# A nanobody against a response regulatory domain

A phenylalanine on a strand of the target offers its backbone for hydrogen bonding, amid nonpolar side chains and charged helices. The target is a response regulatory domain-containing protein from Alphaproteobacteria, possibly just one domain of it. Every structure and outcome here is computed, and none is measured.

Target: MPTKPTIACIDDDPFVREALEGLLQSIGYTVLLFASAEEFLQSSALLQLSCLITDMKLGGMSGLQLLRQLAHDGHSIPTIVVTAFGDDQMRDQSLAAGAIGFLNKPIHEADLLALLKAATDRNSP

Starting nanobody: EVQLVESGGGVVQPGGSLRLSCVASRIISDYSVMAWYRQTPGNQRDWLATILTPTLIWYADSVKGRFTVSRDNAKNTVYLQMNSLRPEDTALYYCRDMGTGYWGQGTLVTVSS

In silico complex, binder last:
Amino acid sequence: MPTKPTIACIDDDPFVREALEGLLQSIGYTVLLFASAEEFLQSSALLQLSCLITDMKLGGMSGLQLLRQLAHDGHSIPTIVVTAFGDDQMRDQSLAAGAIGFLNKPIHEADLLALLKAATDRNSP
Amino acid sequence: EVQLVESGGGVVQPGGSLRLSCVASRIISDYSVMAWYRQTPGNQRDWLATILTPTLIWYADSVKGRFTVSRDNAKNTVYLQMNSLRPEDTALYYCRDMGTGYWGQGTLVTVSS
Repeated sequence: MPTKPTIACIDDDPFVREALEGLLQSIGYTVLLFASAEEFLQSSALLQLSCLITDMKLGGMSGLQLLRQLAHDGHSIPTIVVTAFGDDQMRDQSLAAGAIGFLNKPIHEADLLALLKAATDRNSP
Repeated sequence: EVQLVESGGGVVQPGGSLRLSCVASRIISDYSVMAWYRQTPGNQRDWLATILTPTLIWYADSVKGRFTVSRDNAKNTVYLQMNSLRPEDTALYYCRDMGTGYWGQGTLVTVSS
């Protein structure tokens, strides 16, 4: 039986984490929350994750550094990068590193949902 | 498995235009994230553009304003319209399905005076 897709969210702002959890749960996702990239990497979430949403600017390892680390380690997890103040260079580097999308805060719900559908509907092969 | 075939490459003078196509062997759904890259000899592949929806499109700074990505899901095709071409745009151009990680085989674009 298919289970609800699991979405991991990394943001060091607890209000952002709580808001994402509420939105994502209300539309049917299982949500795992992390305050840092390091916390995420130490977890078992990598083994069962349909999509990662990560803030770019984190206290330790940045969202871009995390994205590059996952690619280097051979993980093909669809990843959406979000940021309050992204510039063209941050966007270009994130997408070049394999992010499926790059969103500025405040996150438009329709844009996030479209990316999440892309991530969760891509279970092939 | 998805197979991607690029076409539309060729030789063009600086300032010219080309339209590249990428045809997928399986249906590209409305939720397939598709991207274009290019590669020059001895270098890594450079990202150019990513598309999911008409409002979720991203371009590299080097091509913004000159290149336009689009898709026609009924034809399982993604396009790259390249305008105002420059010699530095000479490269092998690839499309990629970002969800699966699959690459096409590439199509060569040569911009020469």

Numbering runs sequentially along each chain, without an antibody scheme. Each variant makes one change to the baseline, the best design so far, which is initially the starting nanobody.

## Variant 1

Problem: The binder's L52, in CDR2, rests against the target's helical A114, L115 and A118. What does L to Q at position 52 do?

Solution: The variant underperforms in silico and is dropped. Q52 keeps L115, meets G101 and hydrogen-bonds to the F102 backbone, but leaves both alanines. The binder's D61 also loses its salt bridge to target R91. The new bond probably cannot repay these losses.

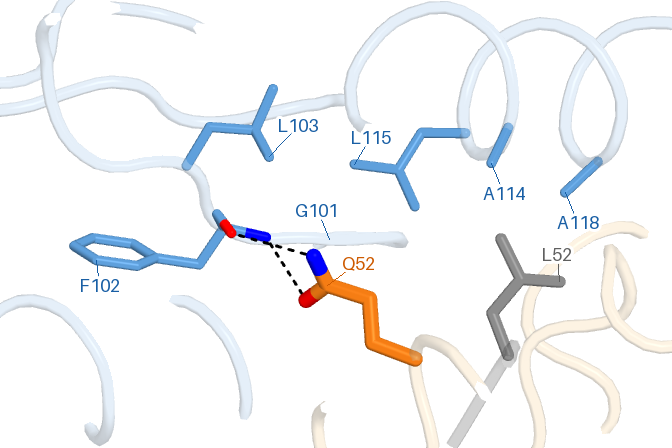
L to Q at position 52 near target F102, A114, L115 and A118, with the old side chain gray, the new one orange and target residues blue. The close-ups each come from a single predicted structure, whose polar contacts are dashed; the text follows the consensus of the predictions, so the two can differ.

## Variant 2

Problem: The binder's G99, in CDR3, only grazes target R122. How does G to I at position 99 fare?

Solution: Predicted binding is stronger, and this becomes the baseline. I99 lies against the target's loop residue I100, although the binder's L52 slips off A118. Isoleucine likely covers nonpolar surface that glycine leaves bare.

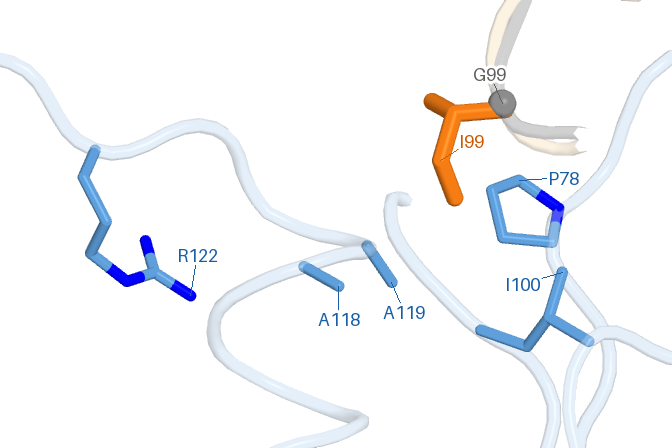
G to I at position 99, with target I100, A118 and R122.

## Variant 3

Problem: The binder's T55, in CDR2, has no lasting target contact. What follows from T to R at position 55?

Solution: The variant ranks higher and becomes the baseline, carrying I99 along. R55 leans on target H108 and forms a salt bridge with D111. The binder's L52 regains A118, and its L56 picks up L115. Arginine's reach and positive charge plausibly suit this acidic spot.

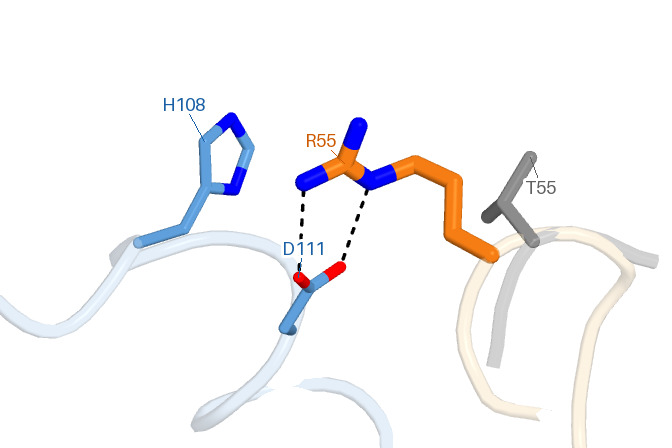
T to R at position 55, with target H108 and D111.

## Variant 4

Problem: The binder's S32, in CDR1, makes no steady contact. What is the effect of S to A at position 32?

Solution: The rank holds level, so S32 stays. Alanine makes no steady contact either, suggesting that the interface does not use the hydroxyl.

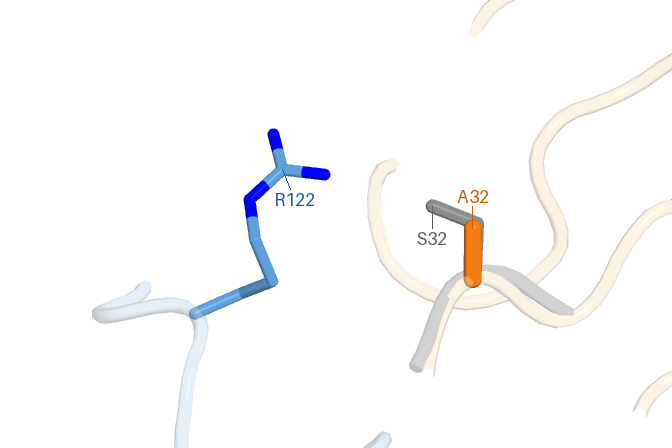
S to A at position 32, with target R122.

## Variant 5

Problem: With I99 and R55 in place, the binder's L52 touches target A114, L115 and A118. What does L to Q at position 52 do here?

Solution: The predicted loss is large, and leucine stays. Q52 again trades the alanines for G101 and a bond to the F102 backbone. A polar amide seems a poor cover for this nonpolar patch, though the contacts do not explain the steeper drop.

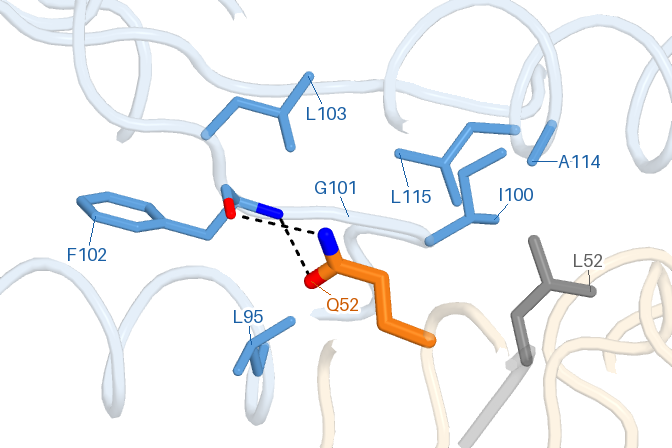
L to Q at position 52, with target G101, F102, A114 and L115.

## Variant 6

Problem: The binder's V33, in CDR1, touches target I100. How does V to I at position 33 compare?

Solution: Predicted binding is essentially unchanged, and V33 remains. I33 keeps I100 and also reaches A118, but one more methyl group apparently adds little.

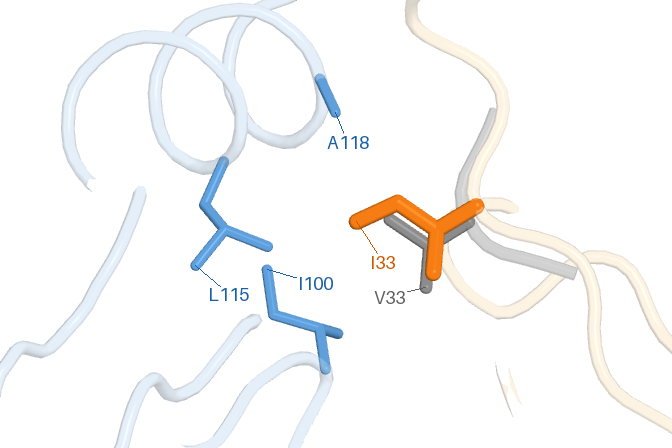
V to I at position 33, with target I100, L115 and A118.

## Variant 7

Problem: The backbone of the binder's Y59, in CDR2, hydrogen-bonds to target R91. What comes of Y to N at position 59?

Solution: The predicted effect is neutral, so Y59 is kept. N59 makes the same bond, presumably because a backbone interaction needs no particular side chain.

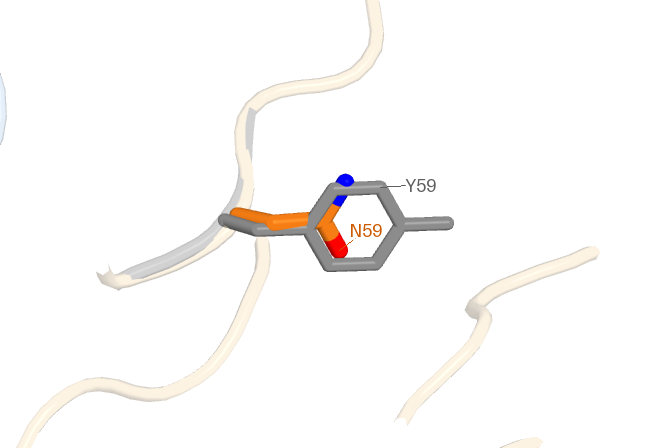
Y to N at position 59, with no target residue close enough to draw.

## Variant 8

Problem: The binder's M34, in CDR1, has no persistent target contact. What about M to L at position 34?

Solution: The two designs rank alike, and the baseline stands. L34 also stays clear of the target, so the interface probably does not register this nonpolar swap.

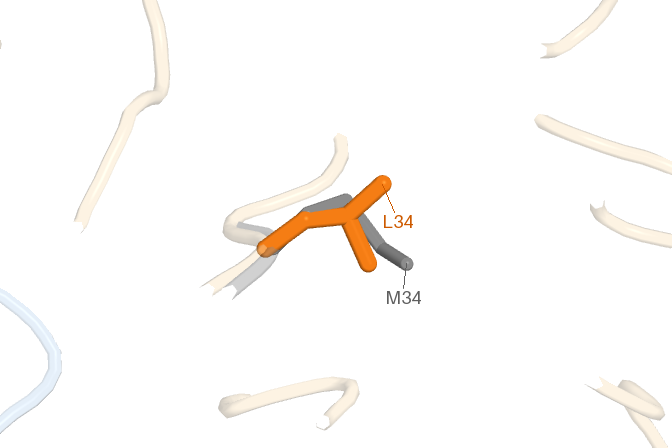
M to L at position 34, with no target residue near enough to show.

## Variant 9

Problem: The binder's D30, in CDR1, lacks a steady partner on the target. What does D to E at position 30 do?

Solution: There is no clear predicted gain or loss, and D30 stays. Glutamate carries the same charge farther out but still finds no partner.

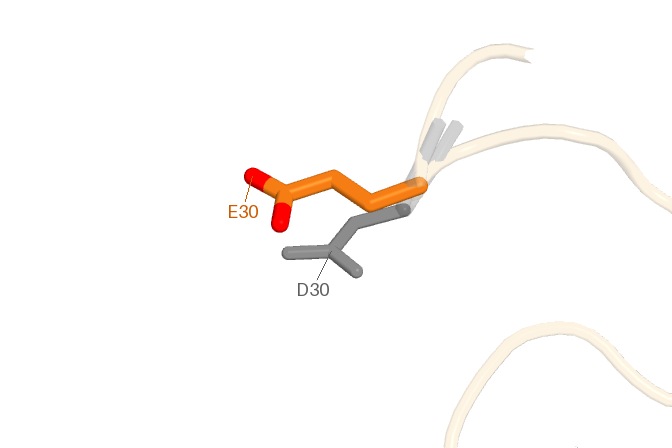
D to E at position 30, with no target residue within drawing range.

## Variant 10

Problem: The binder's M98, in CDR3, sits against the target's loop residue G98. How does M to K at position 98 fare?

Solution: It matches the baseline in silico and is not adopted. K98 gives up that contact and hydrogen-bonds to the backbone of target L95 and A99. The two kinds of interaction may be worth about the same here.

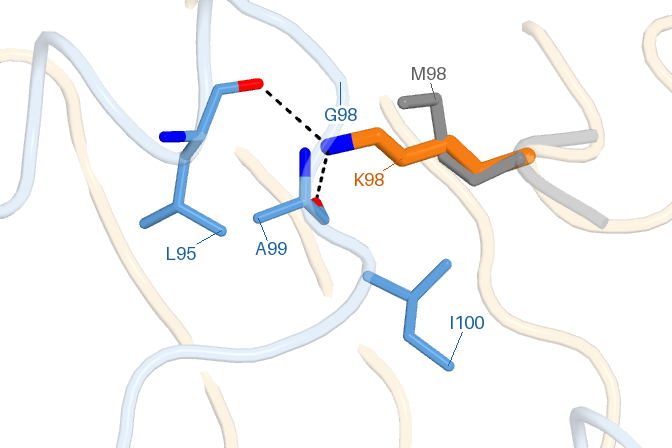
M to K at position 98, with target L95, G98 and A99.

## Variant 11

Problem: The binder's T50, in CDR2, just brushes target L95 and I100. What follows from T to S at position 50?

Solution: Predicted binding holds steady, and T50 remains. The smaller serine has no lasting contact, which suggests those faint touches contribute little.

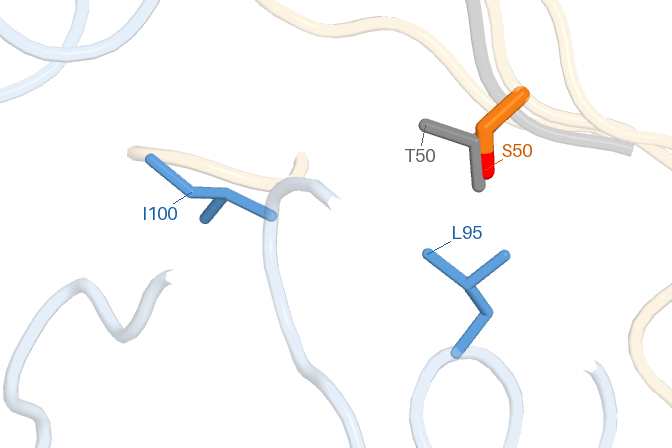
T to S at position 50, with target L95 and I100.

## Variant 12

Problem: The binder's L52 covers target A114, L115 and A118. What is the effect of L to Y at position 52?

Solution: The variant ranks about the same, so leucine stays. Y52 keeps all three contacts and adds a hydrogen bond to the A114 backbone. Since glutamine also gains a bond yet ranks lower, nonpolar coverage is probably what counts.

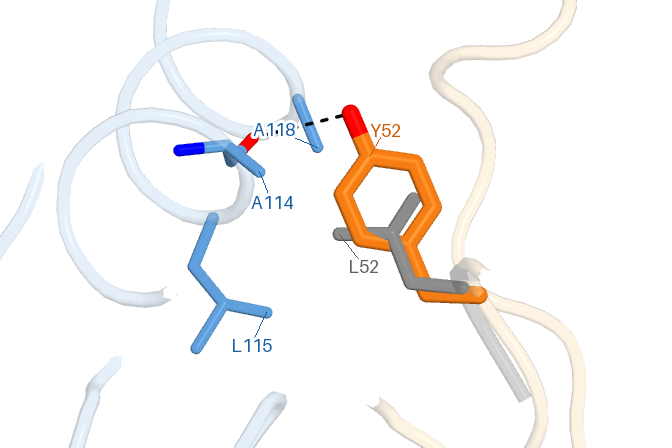
L to Y at position 52, with target A114, L115 and A118.

## Variant 13

Problem: The binder's Y31, in CDR1, lies against the target's helical K117 and A118. What does Y to F at position 31 do?

Solution: The predicted effect is negligible, and Y31 is retained. F31 touches the same pair, so the hydroxyl appears dispensable.

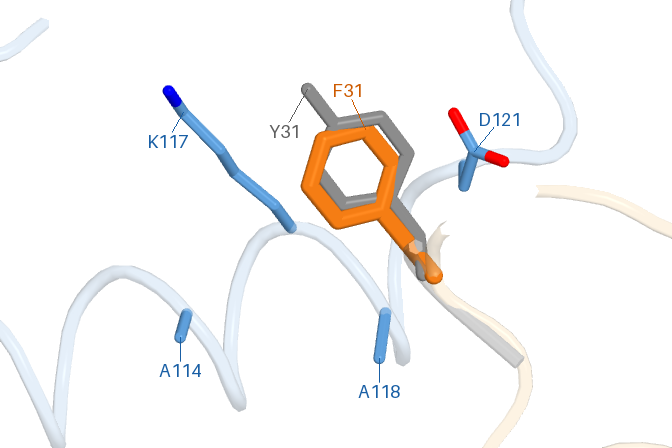
Y to F at position 31, with target K117 and A118.

## Variant 14

Problem: The binder's T53, in CDR2, skims target A114. How does T to N at position 53 compare?

Solution: The rank hardly moves, and T53 stays. N53 is just as peripheral. The binder's L52 loses A118, a contact that seems to matter little on its own.

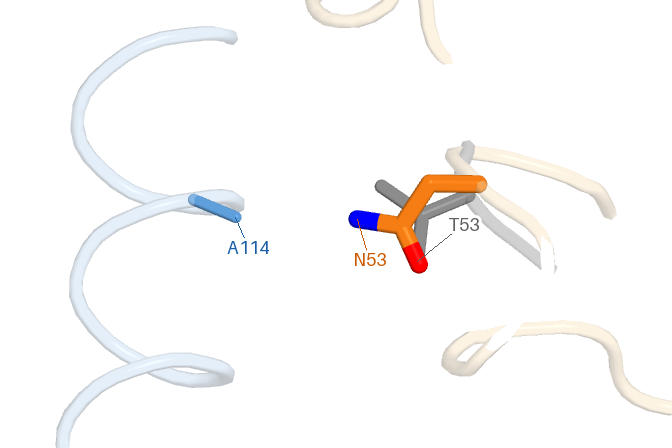
T to N at position 53, with target A114.

## Variant 15

Problem: The binder's L56, in CDR2, touches target D111 and L115. What comes of L to I at position 56?

Solution: Predicted binding is weaker, so L56 stays. I56 keeps D111 but loses L115, which the binder's W58 now touches, and L52 leaves A118. Branching nearer the backbone probably fits this space less well.

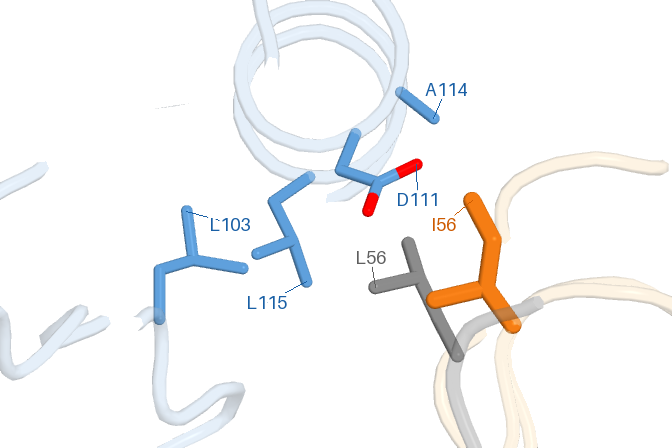
L to I at position 56, with target L103, D111 and L115.

## Variant 16

Problem: The ring of the binder's Y31 meets target K117 and A118. What about Y to Q at position 31?

Solution: The variant performs on a par in silico and is set aside. Q31 only grazes A118, so even the ring's contacts appear to add little.

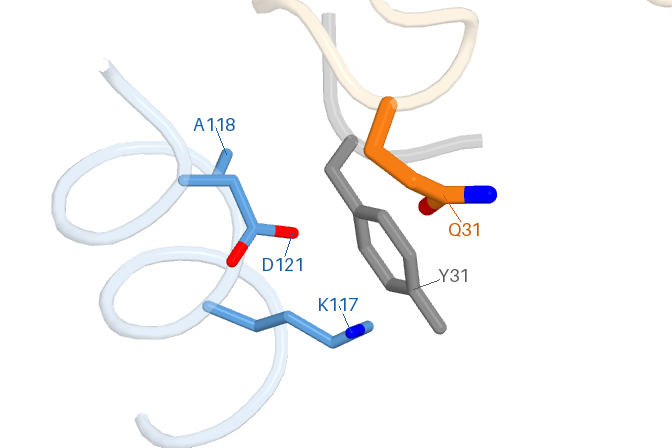
Y to Q at position 31, with target K117, A118 and D121.

## Variant 17

Problem: The binder's L56 contacts target D111 and L115. How does L to R at position 56 fare?

Solution: It ranks far lower and is discarded. R56 forms a salt bridge with D111 but loses L115, while the binder's R55 loses its own bridge and L52 leaves A118. The arginines likely compete for one partner, so nonpolar contact is sacrificed with no net bridge gained.

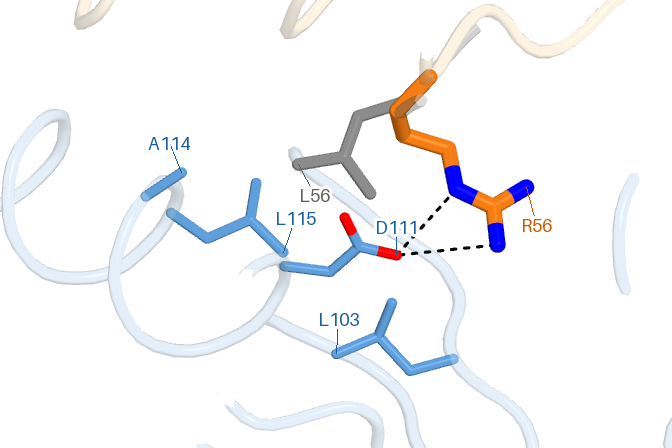
L to R at position 56, with target D111 and L115.

## Variant 18

Problem: The binder's W58, in CDR2, spans target R91, L95, G101 and F102 and hydrogen-bonds to the F102 backbone. What does W to T at position 58 do?

Solution: The predicted effect is strongly negative, and W58 stays. T58 keeps only R91 and L95. It is probably too short to reach the strand, forfeiting both the contacts and the bond there.

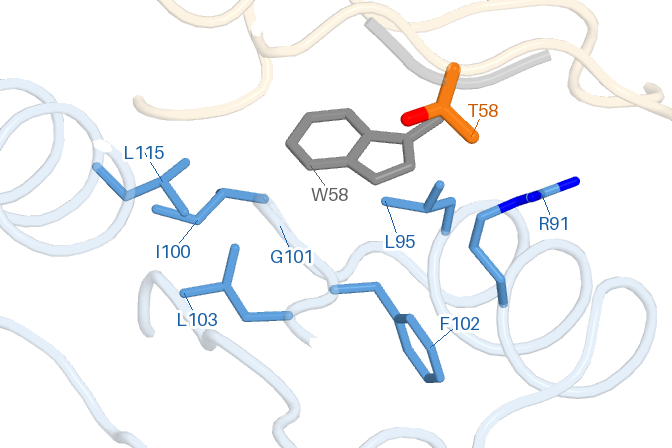
W to T at position 58, with target R91, L95, G101 and F102.

## What this target wants

The best design is variant 3, combining G to I at position 99 with T to R at position 55. It ranks far higher than the start, with a confidently predicted interface.

Final nanobody: EVQLVESGGGVVQPGGSLRLSCVASRIISDYSVMAWYRQTPGNQRDWLATILTPRLIWYADSVKGRFTVSRDNAKNTVYLQMNSLRPEDTALYYCRDMITGYWGQGTLVTVSS

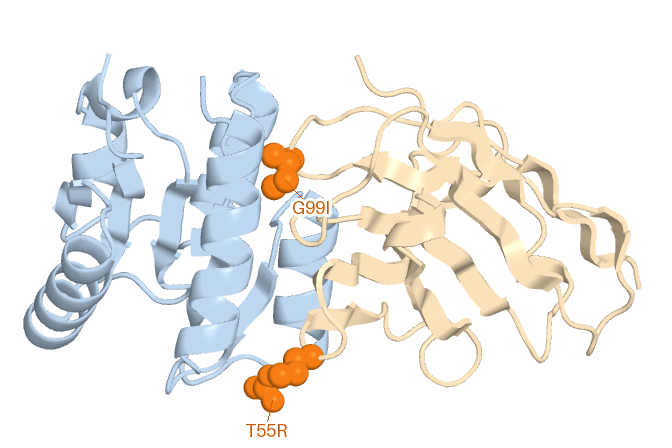
The final complex, with the target pale blue, the binder pale orange and side chains that differ from the start as orange spheres.

The predictions favor a nonpolar center built on CDR2: tryptophan at binder position 58 to reach the target's G101 and F102, leucine at 56 against L115, and leucine or tyrosine at 52 over A114, L115 and A118. They also favor isoleucine at 99, which ends up touching target I100 and A118, and arginine at 55 to pair with D111.

The binder's framework also contributes contacts, with W47 on target D92, L95 and A96 and D61 bridging to R91, but neither is tested. Binder positions 30 to 34, 50, 53, 59 and 98 tolerate the changes tried without a clear predicted gain.

The predictions disfavor shrinking W58 to threonine, putting glutamine at 52, and replacing L56 with isoleucine or a second arginine. Above all, they argue against giving up central nonpolar contact for a new hydrogen bond or salt bridge.